The target was aspartate 1-decarboxylase from Planctomycetota.

Target sequence: MVDTPYRKMLAAKIHRATVTGADVNYEGSLTVPPELLVAAKIHPYESLHVWNVTRGTRLETYAIEGLPNSNDVCANGAAAHLIRPGDHVILAAYAMVPEADAATHKPRLIFVDDNNQLSHVGPEIAGPNLRSDSDDTHLVRSTEMTPDGQPLAEGC

Starting nanobody, numbered sequentially: EVQLLESGGGEVQPGGSLRLSCAASGFTDDIIMWSWYRQAPGKQREWVSTILPGGRTYYAESVKGRFTISRDNAKNTLYLQMSSLRAEDTAVYYCAAHVIDEGRGRFTTYWGQGTLVTVKP

The two are predicted to dock like this:
Amino acid sequence: MVDTPYRKMLAAKIHRATVTGADVNYEGSLTVPPELLVAAKIHPYESLHVWNVTRGTRLETYAIEGLPNSNDVCANGAAAHLIRPGDHVILAAYAMVPEADAATHKPRLIFVDDNNQLSHVGPEIAGPNLRSDSDDTHLVRSTEMTPDGQPLAEGC
Amino acid sequence: EVQLLESGGGEVQPGGSLRLSCAASGFTDDIIMWSWYRQAPGKQREWVSTILPGGRTYYAESVKGRFTISRDNAKNTLYLQMSSLRAEDTAVYYCAAHVIDEGRGRFTTYWGQGTLVTVKP
């Protein structure tokens, strides 16, 4: 270790992927299509945090490279007890960033559609925002959500 | 101005070999993943092979052991070496390049126009 201080910072995030399978009998922790890993610059076996939007839980595991064009995000081993097919998840990777680089560090943010297809790479929009109502069409506070990440039902 | 140009298709007898090429030009961002697809008449397009950064390769089960994907970074060209060709390999073969436009934050897949491979019965 050089004598430069380091900070653990978000390096990459794959936003709201859909879990397609779970296999307690397979080695590894989270199988991810190579399309997503390459786009996020996440290497196989890299530490991977899974934030389960649907259930509100978190776990740490590591990435296993799946097959191209499968679009499968599969929880393996112990992770398969905490993640079910159909769950929406955020996949986050962290890196140790030298202090000198911290102020300019920008995480790589990858967005996917409901079939785990790459949609776009974008900056994260800070939220919640204090904006006029004309700018806030879909902002939902955490206290207004169900455990699976859906807004509280209106008129139900 | 972004172009993918396939070449190397043609007619071949069963058991024969062909080498397909796909030359890329006009790209300002790195191609993060290259693939070959094929489409036989009246069928859906199917994935054939993919090469990732660092050279890791994947193949559809139907072509594994017979086809080899490779790339030449200096020439910005993708290859598909096909051997032990069978009648069911007859198709138009398409090159696909997957690109992240870093300036616009977009994923784009570019497709070539295809090259016909015919394996005579």

All structures and outcomes here were computed by a structure prediction model, and none was measured in an assay.

With methionine in place of the binder's Phe107, predicted association was on par with the starting design. This CDR3 ring had rested against the target's Ala39, Ile110 and Leu118 through Val121, whereas methionine reached only Leu118. The contacts did not explain why that cost so little. The starting sequence remained the working design.

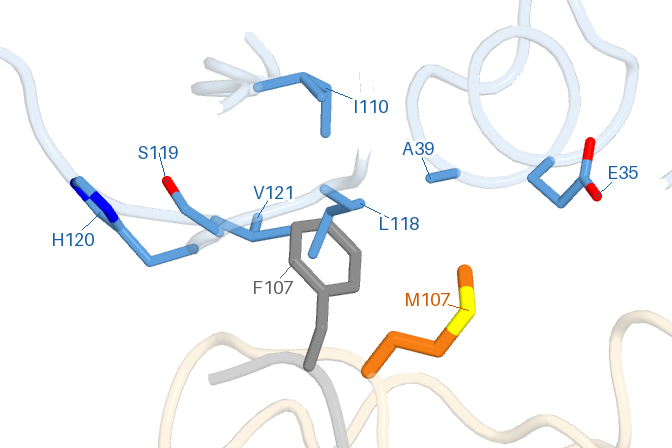
Methionine (orange) in place of Phe107 (gray), with target residues in blue, including Ala39, Ile110 and Leu118 through Val121. Only one of the repeated predictions is pictured each time, with dashes for its possible hydrogen bonds; the text counts only contacts that most of the models share.

The variant with leucine in place of Gly105 seemed, in the model, to bind about as strongly as the working design. It kept the backbone hydrogen bond from CDR3 to the target's Val121 and added side-chain contact there, to no evident benefit. Glycine stayed.

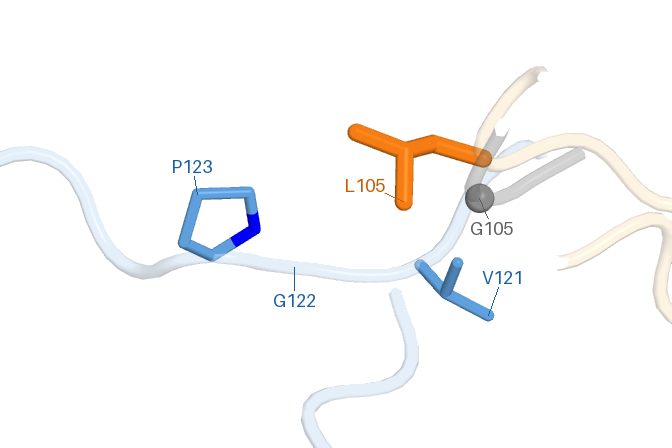
Leucine in place of Gly105, beside the target's Val121, Gly122 and Pro123.

With tyrosine in place of Leu52 and alanine in place of Tyr58, predicted binding went down sharply. In CDR2, Leu52 had touched the target's Pro34, while Tyr58 hydrogen-bonded to its Glu65 and lay against Leu67 and Pro68. The variant could not be placed reliably, so crowding at 52 and loss of the ring at 58 were only plausible causes.

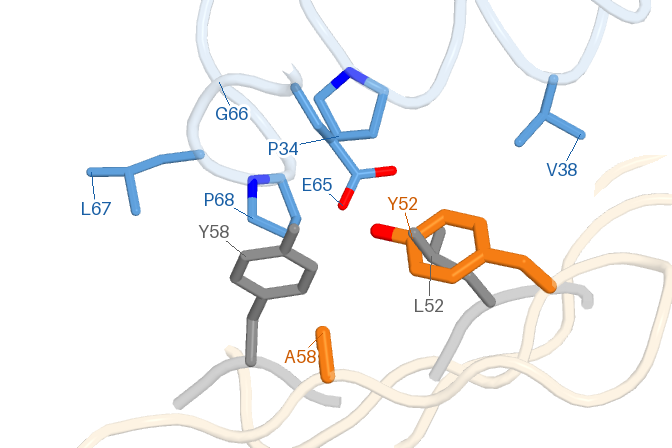
Tyrosine in place of Leu52 and alanine in place of Tyr58, with the target's Pro34, Val38 and Glu65 through Pro68.

Lysine in place of Met33 yielded a tighter predicted binder. Methionine had simply leaned on the target's Glu35. Lysine kept that contact from CDR1 and added a salt bridge to it, plus a hydrogen bond to the target's Asn69. A long chain ending in a positive charge apparently suited this polar patch, even though binder Trp47 lost its contacts. Lys33 entered the working design.

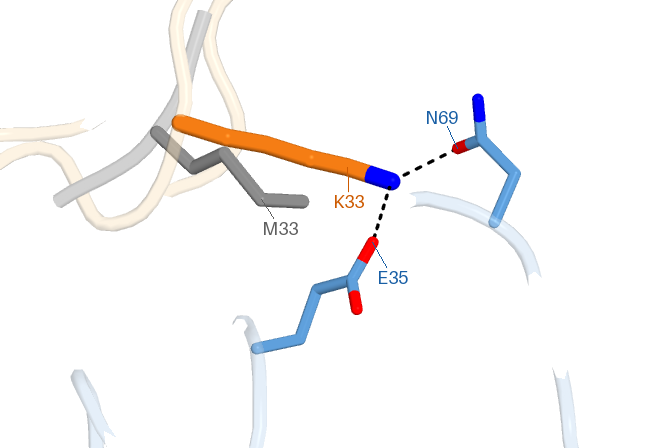
Lysine in place of Met33, with the target's Glu35 and Asn69.

Relative to the working design, tyrosine in place of Lys33, serine in place of Thr50 and tryptophan in place of Gly105 made the modelled interaction far weaker. Serine still met the target's Pro68, but tyrosine lost both of lysine's polar bonds, and tryptophan lay along the target's Val121 through Pro123 without the backbone hydrogen bond. Either loss could have mattered.

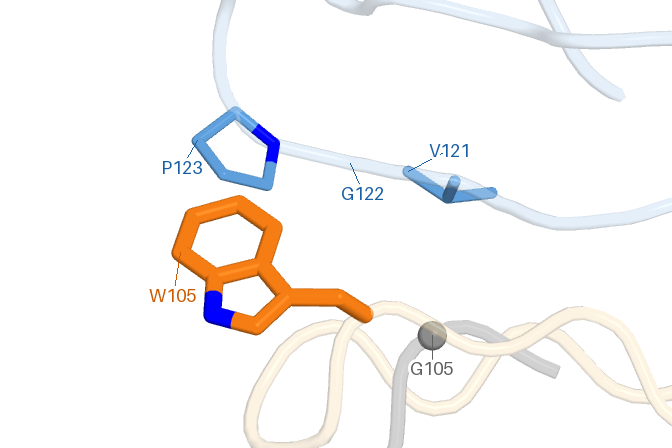
Tryptophan in place of Gly105, with the target's Val121 through Pro123.

A variant with methionine in place of Leu52 and tyrosine in place of Phe107 was predicted to bind worse than the working design. Methionine reached the target's Val38 as well as Pro34, while tyrosine kept only Leu118 among phenylalanine's target partners. This pair alone could not show which mutation was responsible.

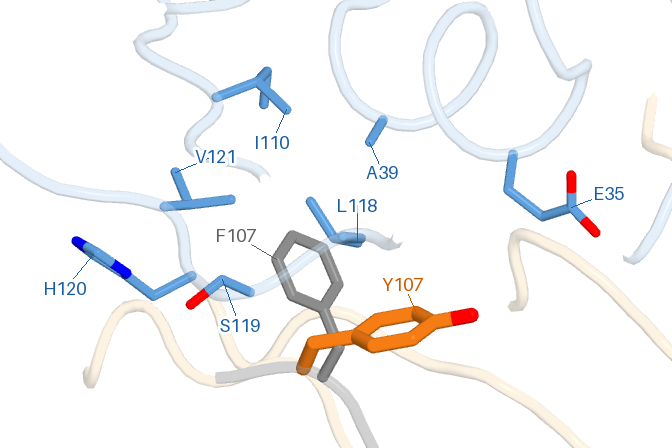
Tyrosine in place of Phe107, with target residues including Ala39 and Leu118 through Val121.

For the binder carrying histidine in place of Lys33, isoleucine in place of Pro53 and methionine in place of Gly105, computed association was heavily disfavored. No trustworthy complex emerged. Histidine, shorter and mostly neutral, may have given up the salt bridge to the target's Glu35, and removing proline may have loosened CDR2 beside the target's Val38.

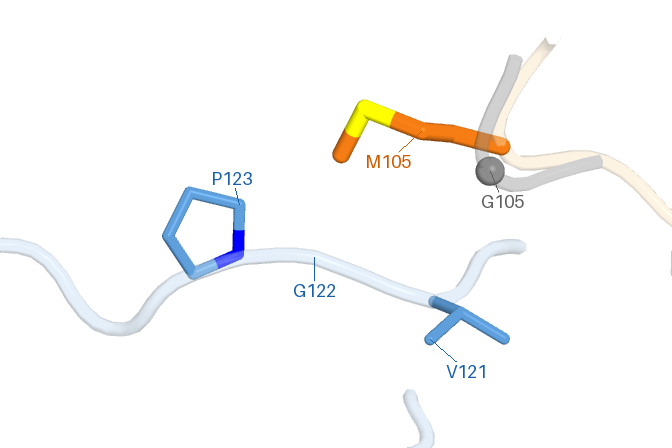
Methionine in place of Gly105, overlaid on the earlier pose, with the target's Val121 through Pro123.

The variant with methionine in place of Trp34 and tyrosine in place of Phe107 appeared in the prediction to bind more strongly than the working design. Neither residue at 34 held a consistent target contact. Tyrosine touched less of the target than phenylalanine had, but lay against Leu118 and Ser119 and formed a backbone hydrogen bond with the latter. Meanwhile the target's Arg108 switched salt-bridge partners from binder Glu102 to Asp30, suggesting that the loops had resettled. Both mutations were carried forward.

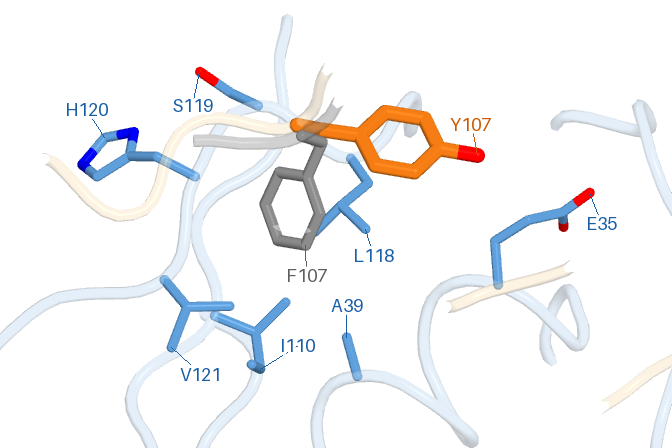
Tyrosine in place of Phe107, with target residues including Leu118 and Ser119.

With methionine in place of Lys33 and serine in place of Pro53, predicted binding fell steeply. Methionine stayed against the target's Glu35 but could offer neither the salt bridge nor lysine's hydrogen bond to Asn69. Serine only grazed the target's Val38, where proline had sat snugly, and binder Asp30 lost its salt bridge. Both mutations may have contributed.

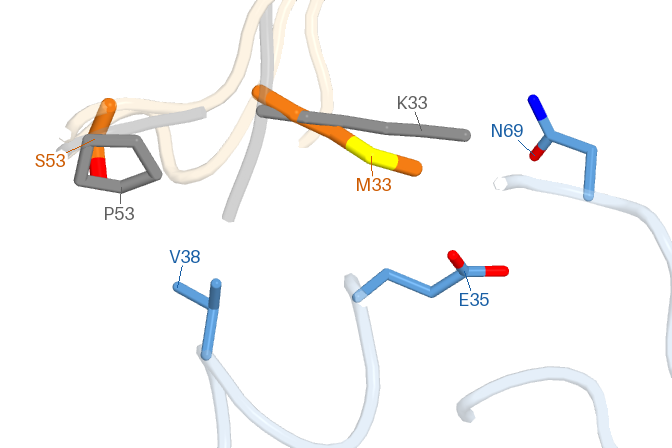
Methionine in place of Lys33 and serine in place of Pro53, with the target's Glu35, Val38 and Asn69.

Glutamate in place of Asp30, methionine in place of Leu52 and serine in place of Pro53 yielded a looser binder in the model. Glutamate paired with the target's Lys41 as well as Arg108, and methionine spread across its Pro34, Glu35 and Val38. However, serine again hardly reached Val38, and binder Thr50 and Tyr58 let go of the target's Pro68 and Leu67, respectively. Disturbing CDR2 perhaps outweighed the added salt bridge.

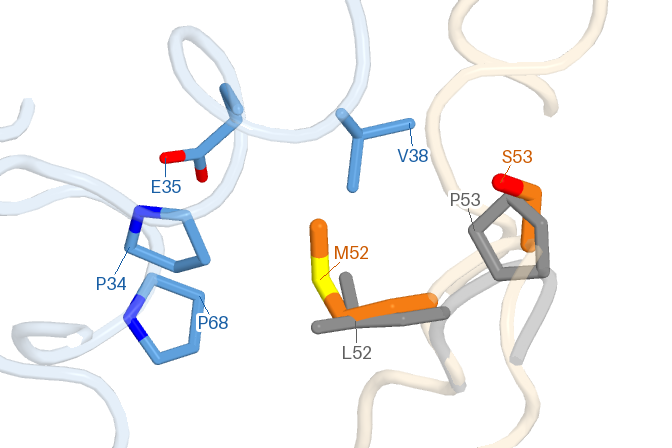
Methionine in place of Leu52 and serine in place of Pro53, the old binder overlaid on the new pose, with the target's Pro34, Glu35, Val38 and Pro68.

Relative to the working design, methionine in place of Leu52 alone made the predicted interaction weaker. It added contact with the target's Val38, while the bridge from binder Asp30 to target Arg108 disappeared. Branched leucine may have seated the binder better than flexible methionine, which could also have burdened the earlier variants containing Met52.

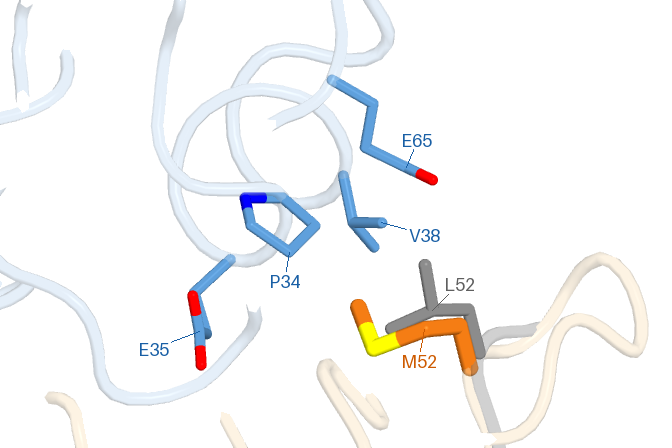
Methionine in place of Leu52, with the target's Pro34, Glu35, Val38 and Glu65.

A variant with threonine in place of Gly54 was expected to bind much like the working design. This CDR2 position made no lasting contact with the target in either form, and glycine was retained.

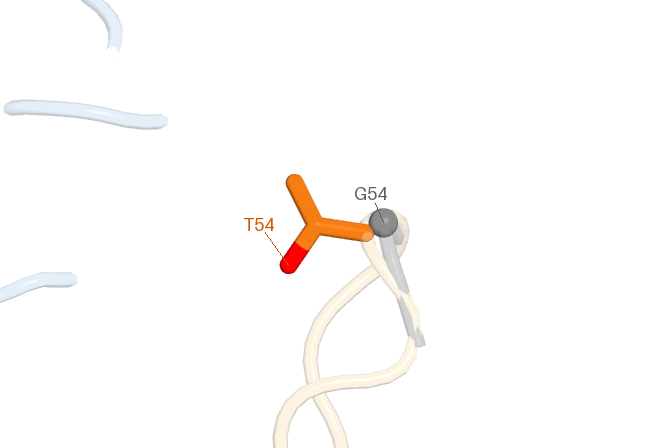
Threonine in place of Gly54, with no target residue near enough to draw.

With glutamate in place of Leu52, lysine in place of Arg56 and asparagine in place of Gly105, modelled association was strongly disfavored. The binder adopted a different pose, with positions 52 and 56 disengaged and Asn105 against the target's Pro85. Arginine's salt bridge to the target's Glu65 was gone, as was the backbone bond to its Val121. A charge facing the target's nonpolar Pro34 was a plausible culprit, though it was never tested alone.

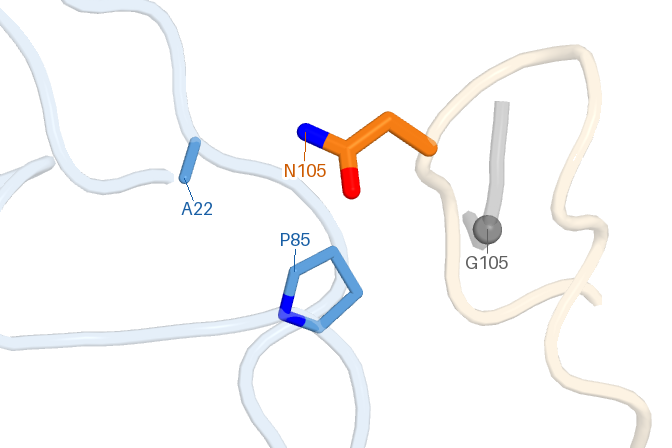
Asparagine in place of Gly105, the old binder overlaid on the new pose, with the target's Ala22 and Pro85.

The variant with phenylalanine in place of Tyr107 seemed, by computation, to bind less strongly than the working design. Phenylalanine spread onto the target's Ile110, His120 and Val121, but the backbone bond to Ser119 went, along with binder Asp30's salt bridge. This reversal isolated a benefit of tyrosine with Met34 present. Since the Ser119 bond involved only main-chain atoms, the hydroxyl presumably helped indirectly.

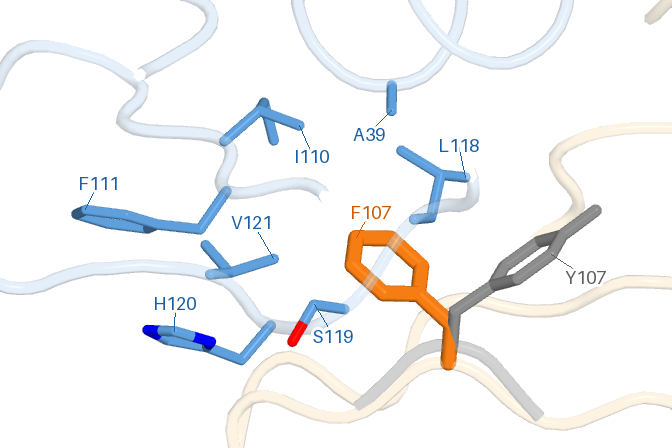
Phenylalanine in place of Tyr107, with target residues including Ile110 and Leu118 through Val121.

With glutamate in place of Asp30, asparagine in place of His98 and threonine in place of Arg104, predicted binding went up. The longer acid bridged the target's Lys41 and Arg108, where aspartate had reached only Arg108. Position 98 had no stable target contact before or after, and threonine gave up arginine's faint touch on the target's Val121. The added salt bridge was the most visible explanation, but the effects could not be separated. All three mutations were kept.

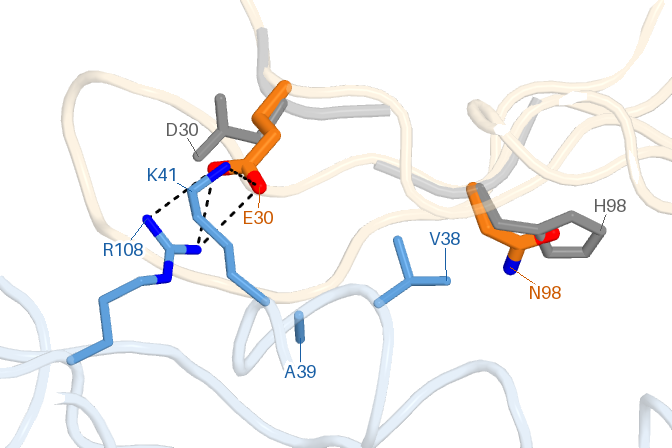
Glutamate in place of Asp30 and asparagine in place of His98, the old binder overlaid on the new pose, with the target's Val38, Ala39, Lys41 and Arg108.

That variant, carrying Glu30, Lys33, Met34, Asn98, Thr104 and Tyr107, was the best overall. Its interface was confidently modelled, and its predicted binding was far better than at the start.

Final sequence: EVQLLESGGGEVQPGGSLRLSCAASGFTDEIIKMSWYRQAPGKQREWVSTILPGGRTYYAESVKGRFTISRDNAKNTLYLQMSSLRAEDTAVYYCAANVIDEGTGRYTTYWGQGTLVTVKP

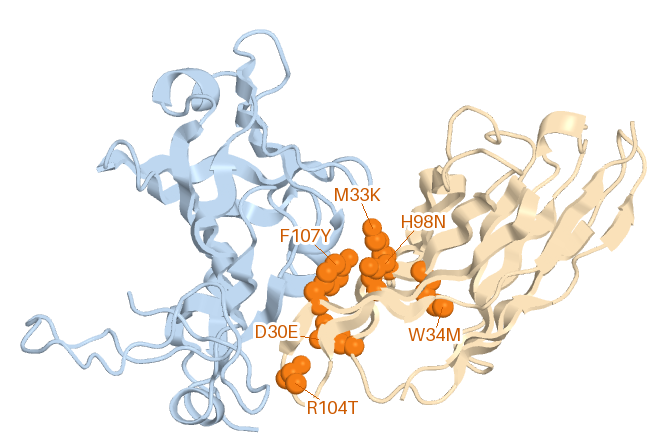
The final complex, with the target pale blue, the binder pale orange and side chains that differ from the start as orange spheres.

The predictions favored complementary charges around a small nonpolar patch. Lysine at binder position 33, facing the target's Glu35 and Asn69, had the most direct support. The best design also set glutamate at 30 against the target's Lys41 and Arg108, and Arg56 and Tyr58 against its Glu65, though these positions were changed only in combinations. The binder's compact Ile32, Leu52 and Pro53 covered the target helix around Val38. In CDR3, tyrosine was preferred at 107 alongside Met34, and glycine sufficed at 105, their backbones bonding to the target's Ser119 and Val121. The predictions disfavored methionine at 52 and every combination that removed Lys33, Pro53, Arg56 or Tyr58, and they did not reward broader nonpolar contact when it came at the expense of salt bridges or backbone hydrogen bonds.